The binder, a nanobody, covers a largely hydrophobic surface of helices and flanking loops on dTDP-4-dehydrorhamnose 3,5-epimerase from Alteromonadales.

Target sequence: MSNPIAAEGLHLLQELEAAMRSRGLWSQTPPGAEALSSQAPFACDTLTFEQWLQFIFVPKLTALIEANEPLPGAMKILPMAQQSWRDTPDTQRVERVLARFDALYEEA

Starting nanobody: QVQLQESGGGLVQAGGSLRLSCVASGRGSLLPFVVWFRQAPGKERKFVAAILAALIEYAESVKGRFTISRDNAKNTVHLQMNSLKPEDTAVYYCHSMDFATKVHYWGKGTQVTVSS

Folding the sequences together gives this model.
Amino acid sequence: MSNPIAAEGLHLLQELEAAMRSRGLWSQTPPGAEALSSQAPFACDTLTFEQWLQFIFVPKLTALIEANEPLPGAMKILPMAQQSWRDTPDTQRVERVLARFDALYEEA
Amino acid sequence: QVQLQESGGGLVQAGGSLRLSCVASGRGSLLPFVVWFRQAPGKERKFVAAILAALIEYAESVKGRFTISRDNAKNTVHLQMNSLKPEDTAVYYCHSMDFATKVHYWGKGTQVTVSS
């Protein structure tokens, strides 16, 4: 039996990539090995938020969903985007997708 | 400006448990991204656990013993520390960062002491 939350999560990951590509936030070249080898968790100190989305968040979330593993906590990614892109114009489409992630994985 | 405050530290015997809390206050919450570090006397600050959105990462030395969690309603991140060992003795710091500016925010730390 398919898991409808997992199916929607994977769909939202596809929509996220499409929205990021459309806005020019999806890189065709991965960050250098030094940036990805950062000792900070999730390479948070060396990556921009859009690089973190593409190279850390999307692959890790895809792997968790495909393995049918529960997420470890409530997602709250839209505020990160709003903070990171406060001076970046025309990010509304991407932010709407991220808001849908927060709603899909919300817990009480 | 974000301010972080840790609490929950103390003295505990080996095998015991403590629950640390990190509360954020000020303009804008950075709670989607919180990292716990610890620093033993005379040593460098070391990574313990992180929560970033729904992703969680642990240092190998604490996996299975420590659990990080977030309470969005209280703007608080917790670190539940079980099966404590003397080598867990350190000042524990919570940390956050603004992704756009790369400005780092640190709490003042809370002492954890594990006696044998």

All structures and shifts in binding described here are computationally predicted, not measured. Residues are numbered sequentially along each chain, without an antibody scheme. Each design is compared with the parent sequence, the best found up to that point.

The first design is L52A/M97I/F99M. In CDR2, L52 touches target F42, W52 and M80; in CDR3, M97 meets target C44 and D45, and F99 spans target C44, T48, F49, W52 and M80. The calculation favors the combination, which becomes the parent sequence. A52 keeps target F42, I97 keeps target D45, and M99 keeps target C44, F49 and W52. Binder A53 now reaches target I77, and binder A54 forms a backbone hydrogen bond with target G73. Less bulk may let CDR2 settle closer, though no single mutation can be credited.

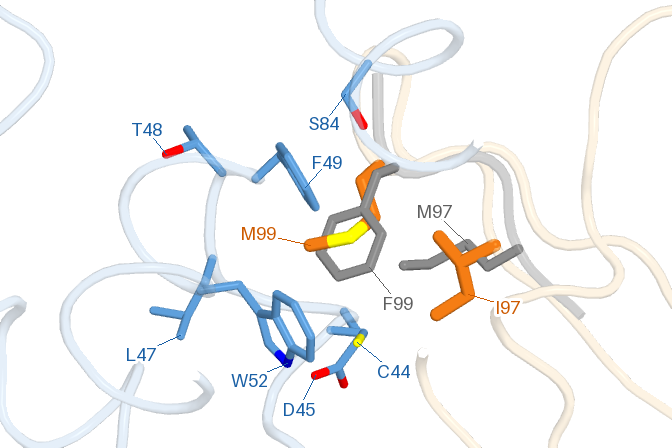
F99M and M97I near target C44, D45, F49 and W52, with old side chains gray, new ones orange and target residues blue. In every panel, a dashed line is a polar contact in that particular model; the text follows the consensus of the predictions, so the two can differ.

In L30N/P32G/A54G, CDR1 residue L30 only grazes target Q83, P32 rests on target K76, P79 and M80, and A54 contacts target L71 and M75. These mutations are expected to enhance affinity and are carried forward. N30 lies against target P79 and hydrogen-bonds to target Q83. G32 makes little contact, while G54 retains the backbone bond to target G73. The new polar contact or the backbone freedom of glycine could be responsible.

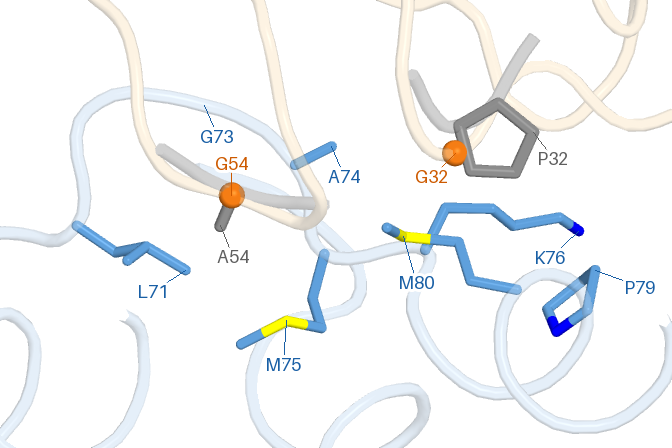
A54G and P32G beside target L71, G73, M75, K76, P79 and M80.

F33I/A53I/A100T alters each CDR: F33 sits on target C44, A53 on target F57 and I77, and A100 on target S84. The design is strongly disfavored by the calculation. I33 adds target M80, I53 touches target W52, M75 and I77, and T100 hydrogen-bonds to target S84, but binder N30, A50 and R70 lose contacts. The branched side chains may nudge the binder out of position.

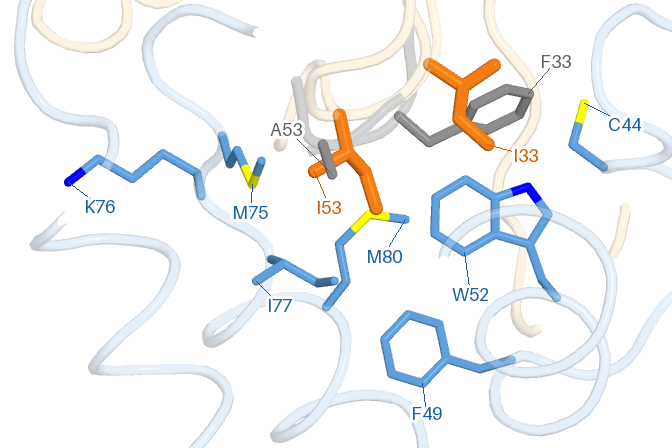
A53I and F33I among target C44, W52, M75, I77 and M80.

A50Y/L55Y/E57V is confined to CDR2. All three original residues touch target F42, with A50 also on target P41 and L55 on target F57 and K60. A large reduction in affinity is expected. Y55 hydrogen-bonds to the backbone of target F57 and L61, Y50 keeps only target P41, and V57 has no lasting partner. All three let go of target F42, a plausible cost.

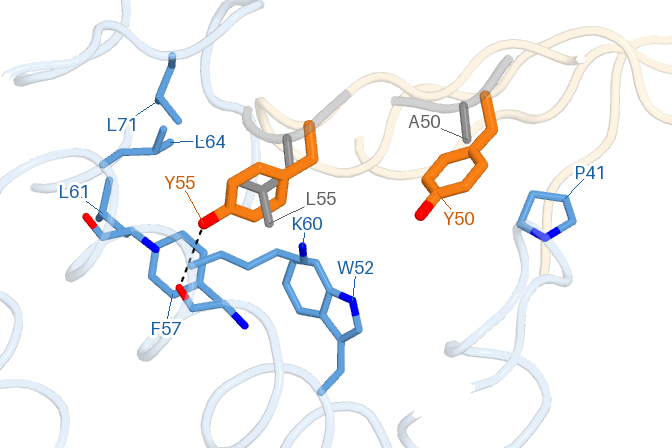
L55Y and A50Y with target P41, F57, K60, L61 and L71.

G32D puts an acid where glycine lightly brushes target K76 and M80. The calculation disfavors it heavily. D32 hardly reaches target M80 and forms no salt bridge with target K76, while binder framework residue R70 loses its hold on target A74 and K76. The carboxylate may disturb the local fit without gaining a partner.

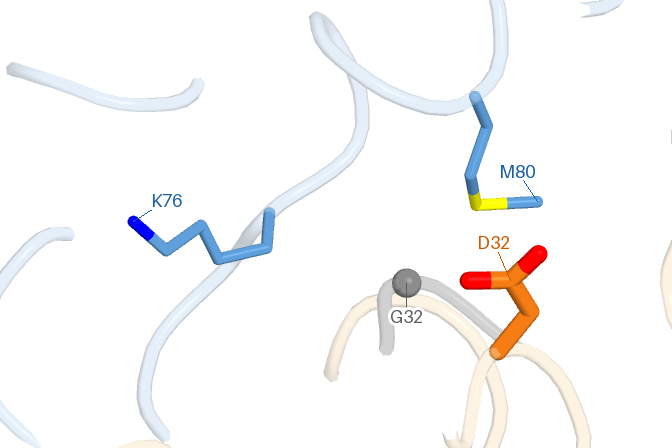
G32D next to target K76 and M80.

F33L replaces the CDR1 ring that rests on target C44. This mutation is favored by the calculation and joins the parent sequence. L33 touches the same cysteine, so the contacts do not explain the gain; leucine may simply fit more comfortably.

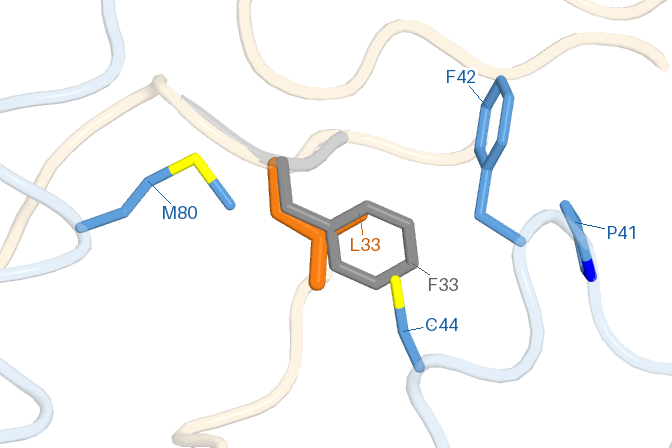
F33L with target P41, F42, C44 and M80.

G32L places a hydrophobic side chain at the glycine skimming target K76 and M80. It is expected to reduce affinity sharply. L32 does lie against target K76, P79 and M80, but the backbone of binder G28 loses its hydrogen bond to target Q83, and binder N30 leaves target P79. Filling this space apparently costs CDR1 its other contacts.

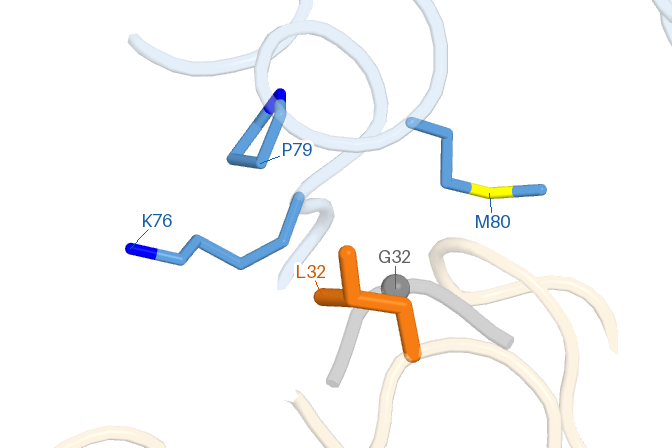
G32L facing target K76, P79 and M80.

G32P restores the starting proline in place of that same glycine, with its faint contact to target K76 and M80. The reversion is strongly disfavored by the calculation. P32 touches target M80, while the bond from binder G28 to target Q83 disappears and binder A52 and A53 lose aromatic contacts. Together with aspartate and leucine, this suggests the loop needs the small size or flexibility of glycine.

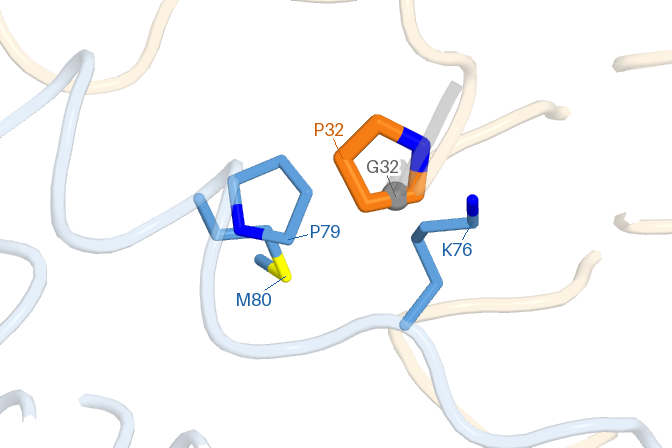
G32P alongside target K76, P79 and M80.

G54Q adds a side chain to the CDR2 glycine whose backbone pairs with target G73. Predicted affinity is greatly reduced. Q54 contacts target P72, M75 and Y105 and hydrogen-bonds to the target G73 backbone, so its contacts offer no clear explanation. A polar amide may be costly in these mostly nonpolar surroundings.

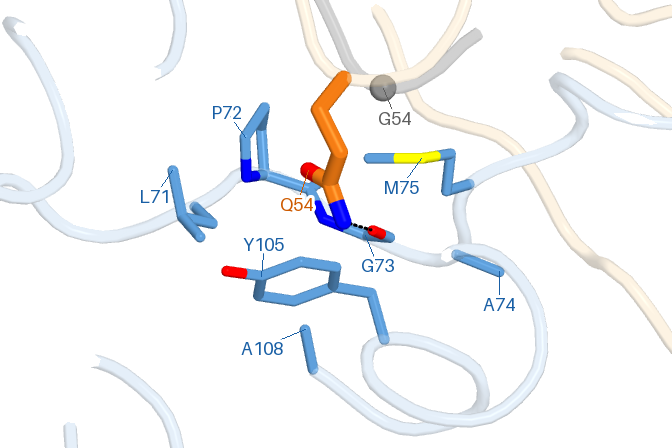
G54Q near target P72, G73, M75 and Y105.

In A53L/I97D/K102A, A53 starts against target F57 and I77, and I97 against target C44 and D45. K102, in CDR3, touches target D45 and hydrogen-bonds to the backbone of target C44 and L47. The calculation disfavors this design by a wide margin. It yields no reliable binding geometry, so new contacts cannot be assigned. Placing an acid near target D45 while removing the lysine is one possible cause.

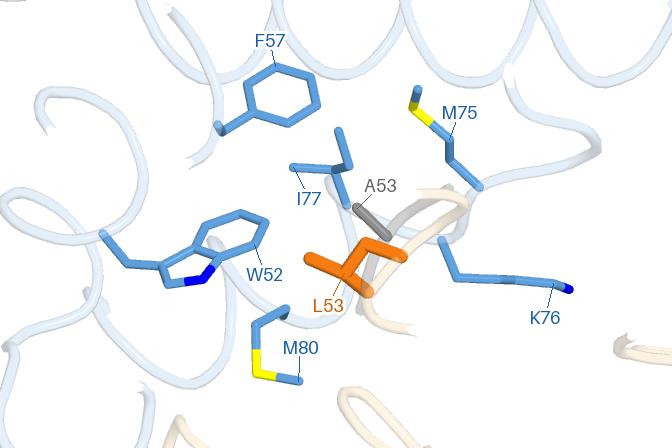
A53L with target W52, F57, M75 and I77.

N30D/G54S/L55G changes N30, which lies on target P79; G54, bonded to target G73; and L55, which covers target F42, F57 and K60. The set is expected to reduce affinity substantially. D30 stays on target P79, but S54 gives up the backbone bond and moves against target F42, W52, F57 and K60, while G55 scarcely makes contact. CDR2 seems to slip into the space the leucine vacates.

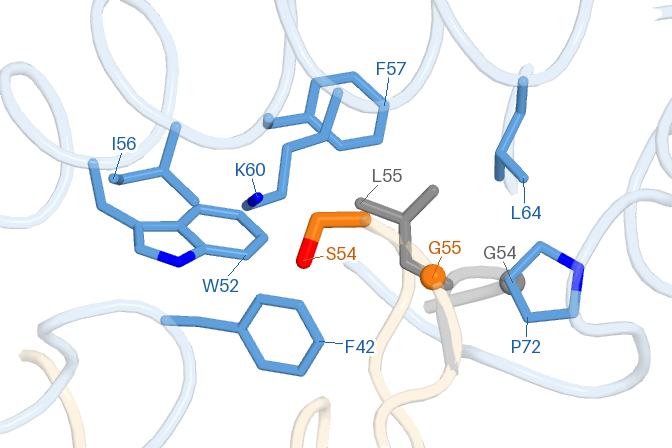
G54S and L55G near target F42, W52, F57 and K60, with the old binder overlaid on the new pose.

G32R/I51G/L55I combines two glancing positions, G32 by target K76 and M80 and I51 by target G73, with the leucine on target F42, F57 and K60. It is heavily disfavored by the calculation. R32 contacts target K76, P79 and M80, G51 grazes target F42, and I55 loses target F57. Binder E57 gains a salt bridge to target K60, but CDR1 sheds the same contacts as with G32L, so replacing that glycine may be enough to explain the result.

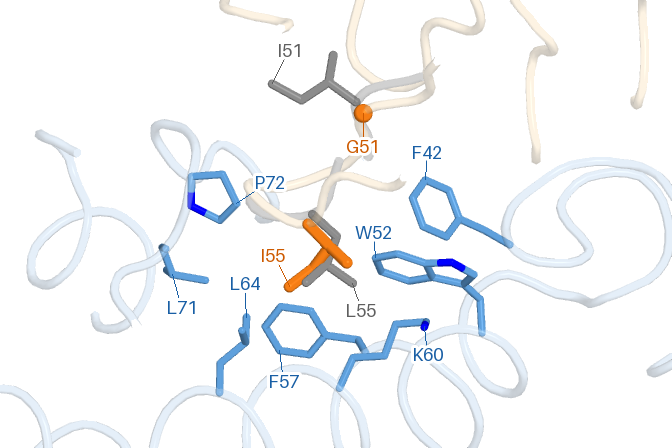
L55I and I51G among target F42, F57, K60 and P72.

N30D/A53V/K102S replaces N30 on target P79, A53 on target F57 and I77, and K102 on target C44, D45 and L47. Affinity is expected to be much reduced. D30 makes only faint contact, V53 trades target F57 for target W52 and M75, and S102 has no stable partner. Losing the lysine's hydrogen bonds may matter, as may crowding at binder position 53.

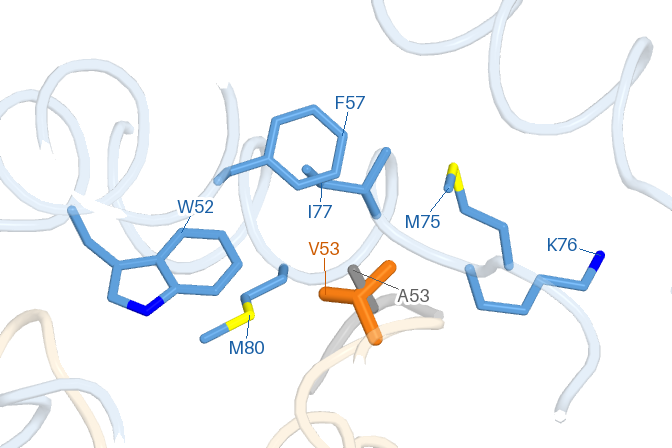
A53V beside target W52, F57, M75 and I77.

In L55F/E57V/D98S, L55 covers target F42, F57 and K60, E57 touches target F42, and CDR3 residue D98 meets target Q83 and forms a salt bridge with target R86. The calculation disfavors the design. F55 extends to target W52, L61, L64 and L71, and V57 keeps target F42, but S98 loses the salt bridge. That loss, with contacts shed by binder A50, A52 and A53, may outweigh the ring's wider reach.

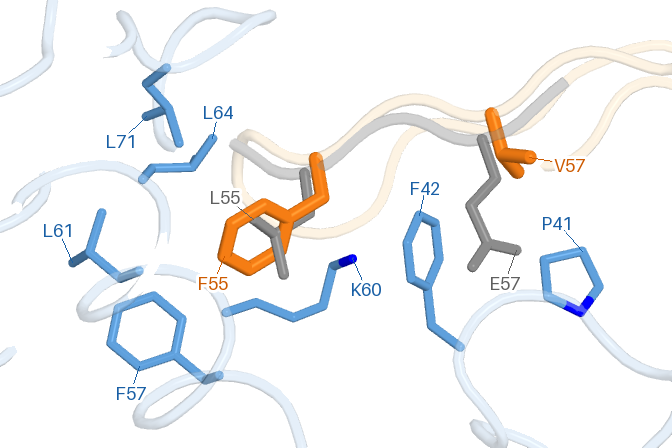
L55F and E57V with target F42, F57, K60, L61, L64 and L71.

K102L exchanges only the lysine that bonds to the backbone of target C44 and L47 and touches target D45. The mutation is expected to reduce affinity markedly. L102 touches just target T46, and distant hydrogen bonds from binder G28 and G54 also vanish. Leucine's side chain cannot donate hydrogen bonds, which suggests the lysine's amine helps position the whole binder.

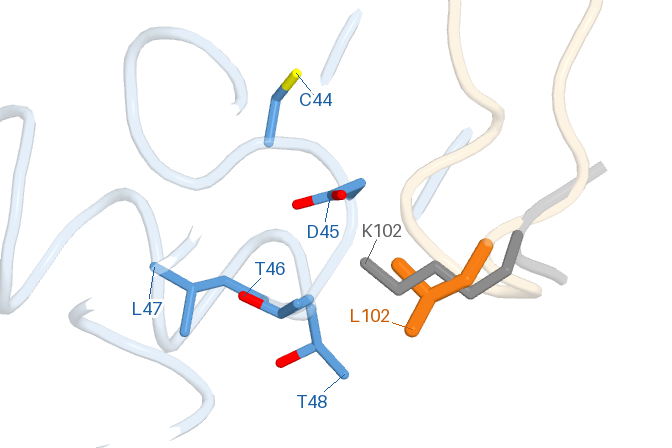
K102L by target C44, D45, T46, L47 and T48.

G54F introduces an aromatic ring at the glycine paired with target G73. The calculation neither favors nor disfavors it appreciably, and the parent sequence stays. F54 preserves the backbone bond and reaches target F57, K60, L61, L64, L71, P72 and M75. There is evidently room for a hydrophobic group, but contacts lost by binder A50, L55 and I97 may cancel the benefit.

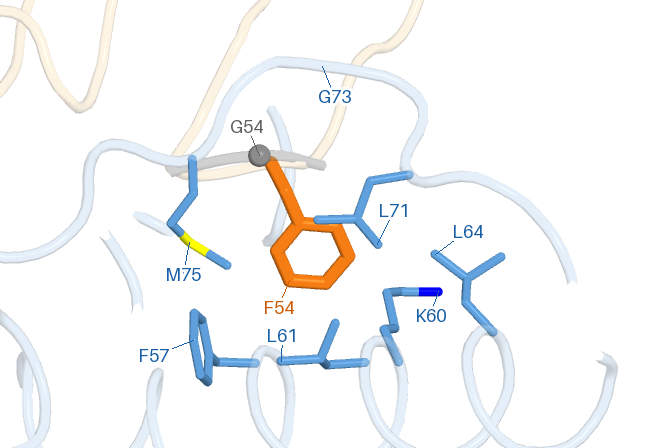
G54F among target F57, K60, L61, L64, L71, G73 and M75.

The best design overall carries L30N/P32G/F33L/L52A/A54G/M97I/F99M and is strongly favored by the calculation over the starting nanobody.

Final sequence: QVQLQESGGGLVQAGGSLRLSCVASGRGSNLGLVVWFRQAPGKERKFVAAIAAGLIEYAESVKGRFTISRDNAKNTVHLQMNSLKPEDTAVYYCHSIDMATKVHYWGKGTQVTVSS

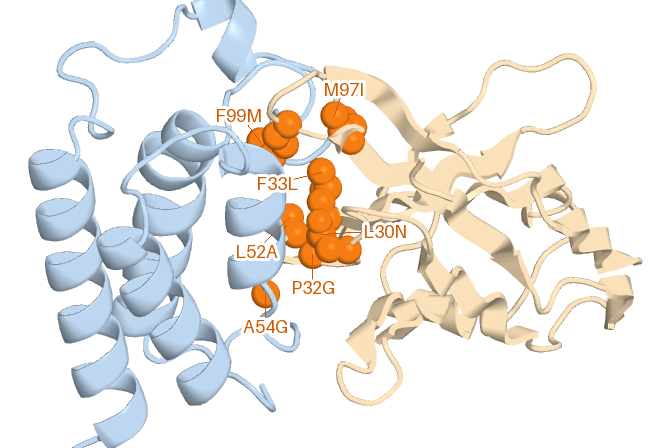
The final complex, with the target pale blue, the binder pale orange and side chains that differ from the start as orange spheres.

On this target, the predictions favor modest hydrophobic side chains at the center: binder L33, A50, A52, I97 and M99 over target P41, F42, C44, F49 and W52, with binder A53 and L55 against target F57. Of these, only the preference for leucine over phenylalanine at position 33 is isolated; the rest come from combined mutations. Around that center, they favor polar anchors, most clearly binder K102 on the backbone of target C44 and L47. The best model also joins the backbones of binder G28 and G54 to target Q83 and G73, respectively, and binder D98 to target R86.

In the binder, the predictions favor glycine at position 32 and accept glycine or phenylalanine at 54. They argue against glutamine at 54 and leucine at 102 and, less certainly, against enlarging A53 or giving up contact with target F42. Extra contacts at one residue are a poor guide to predicted affinity here, because they often come at the expense of contacts elsewhere.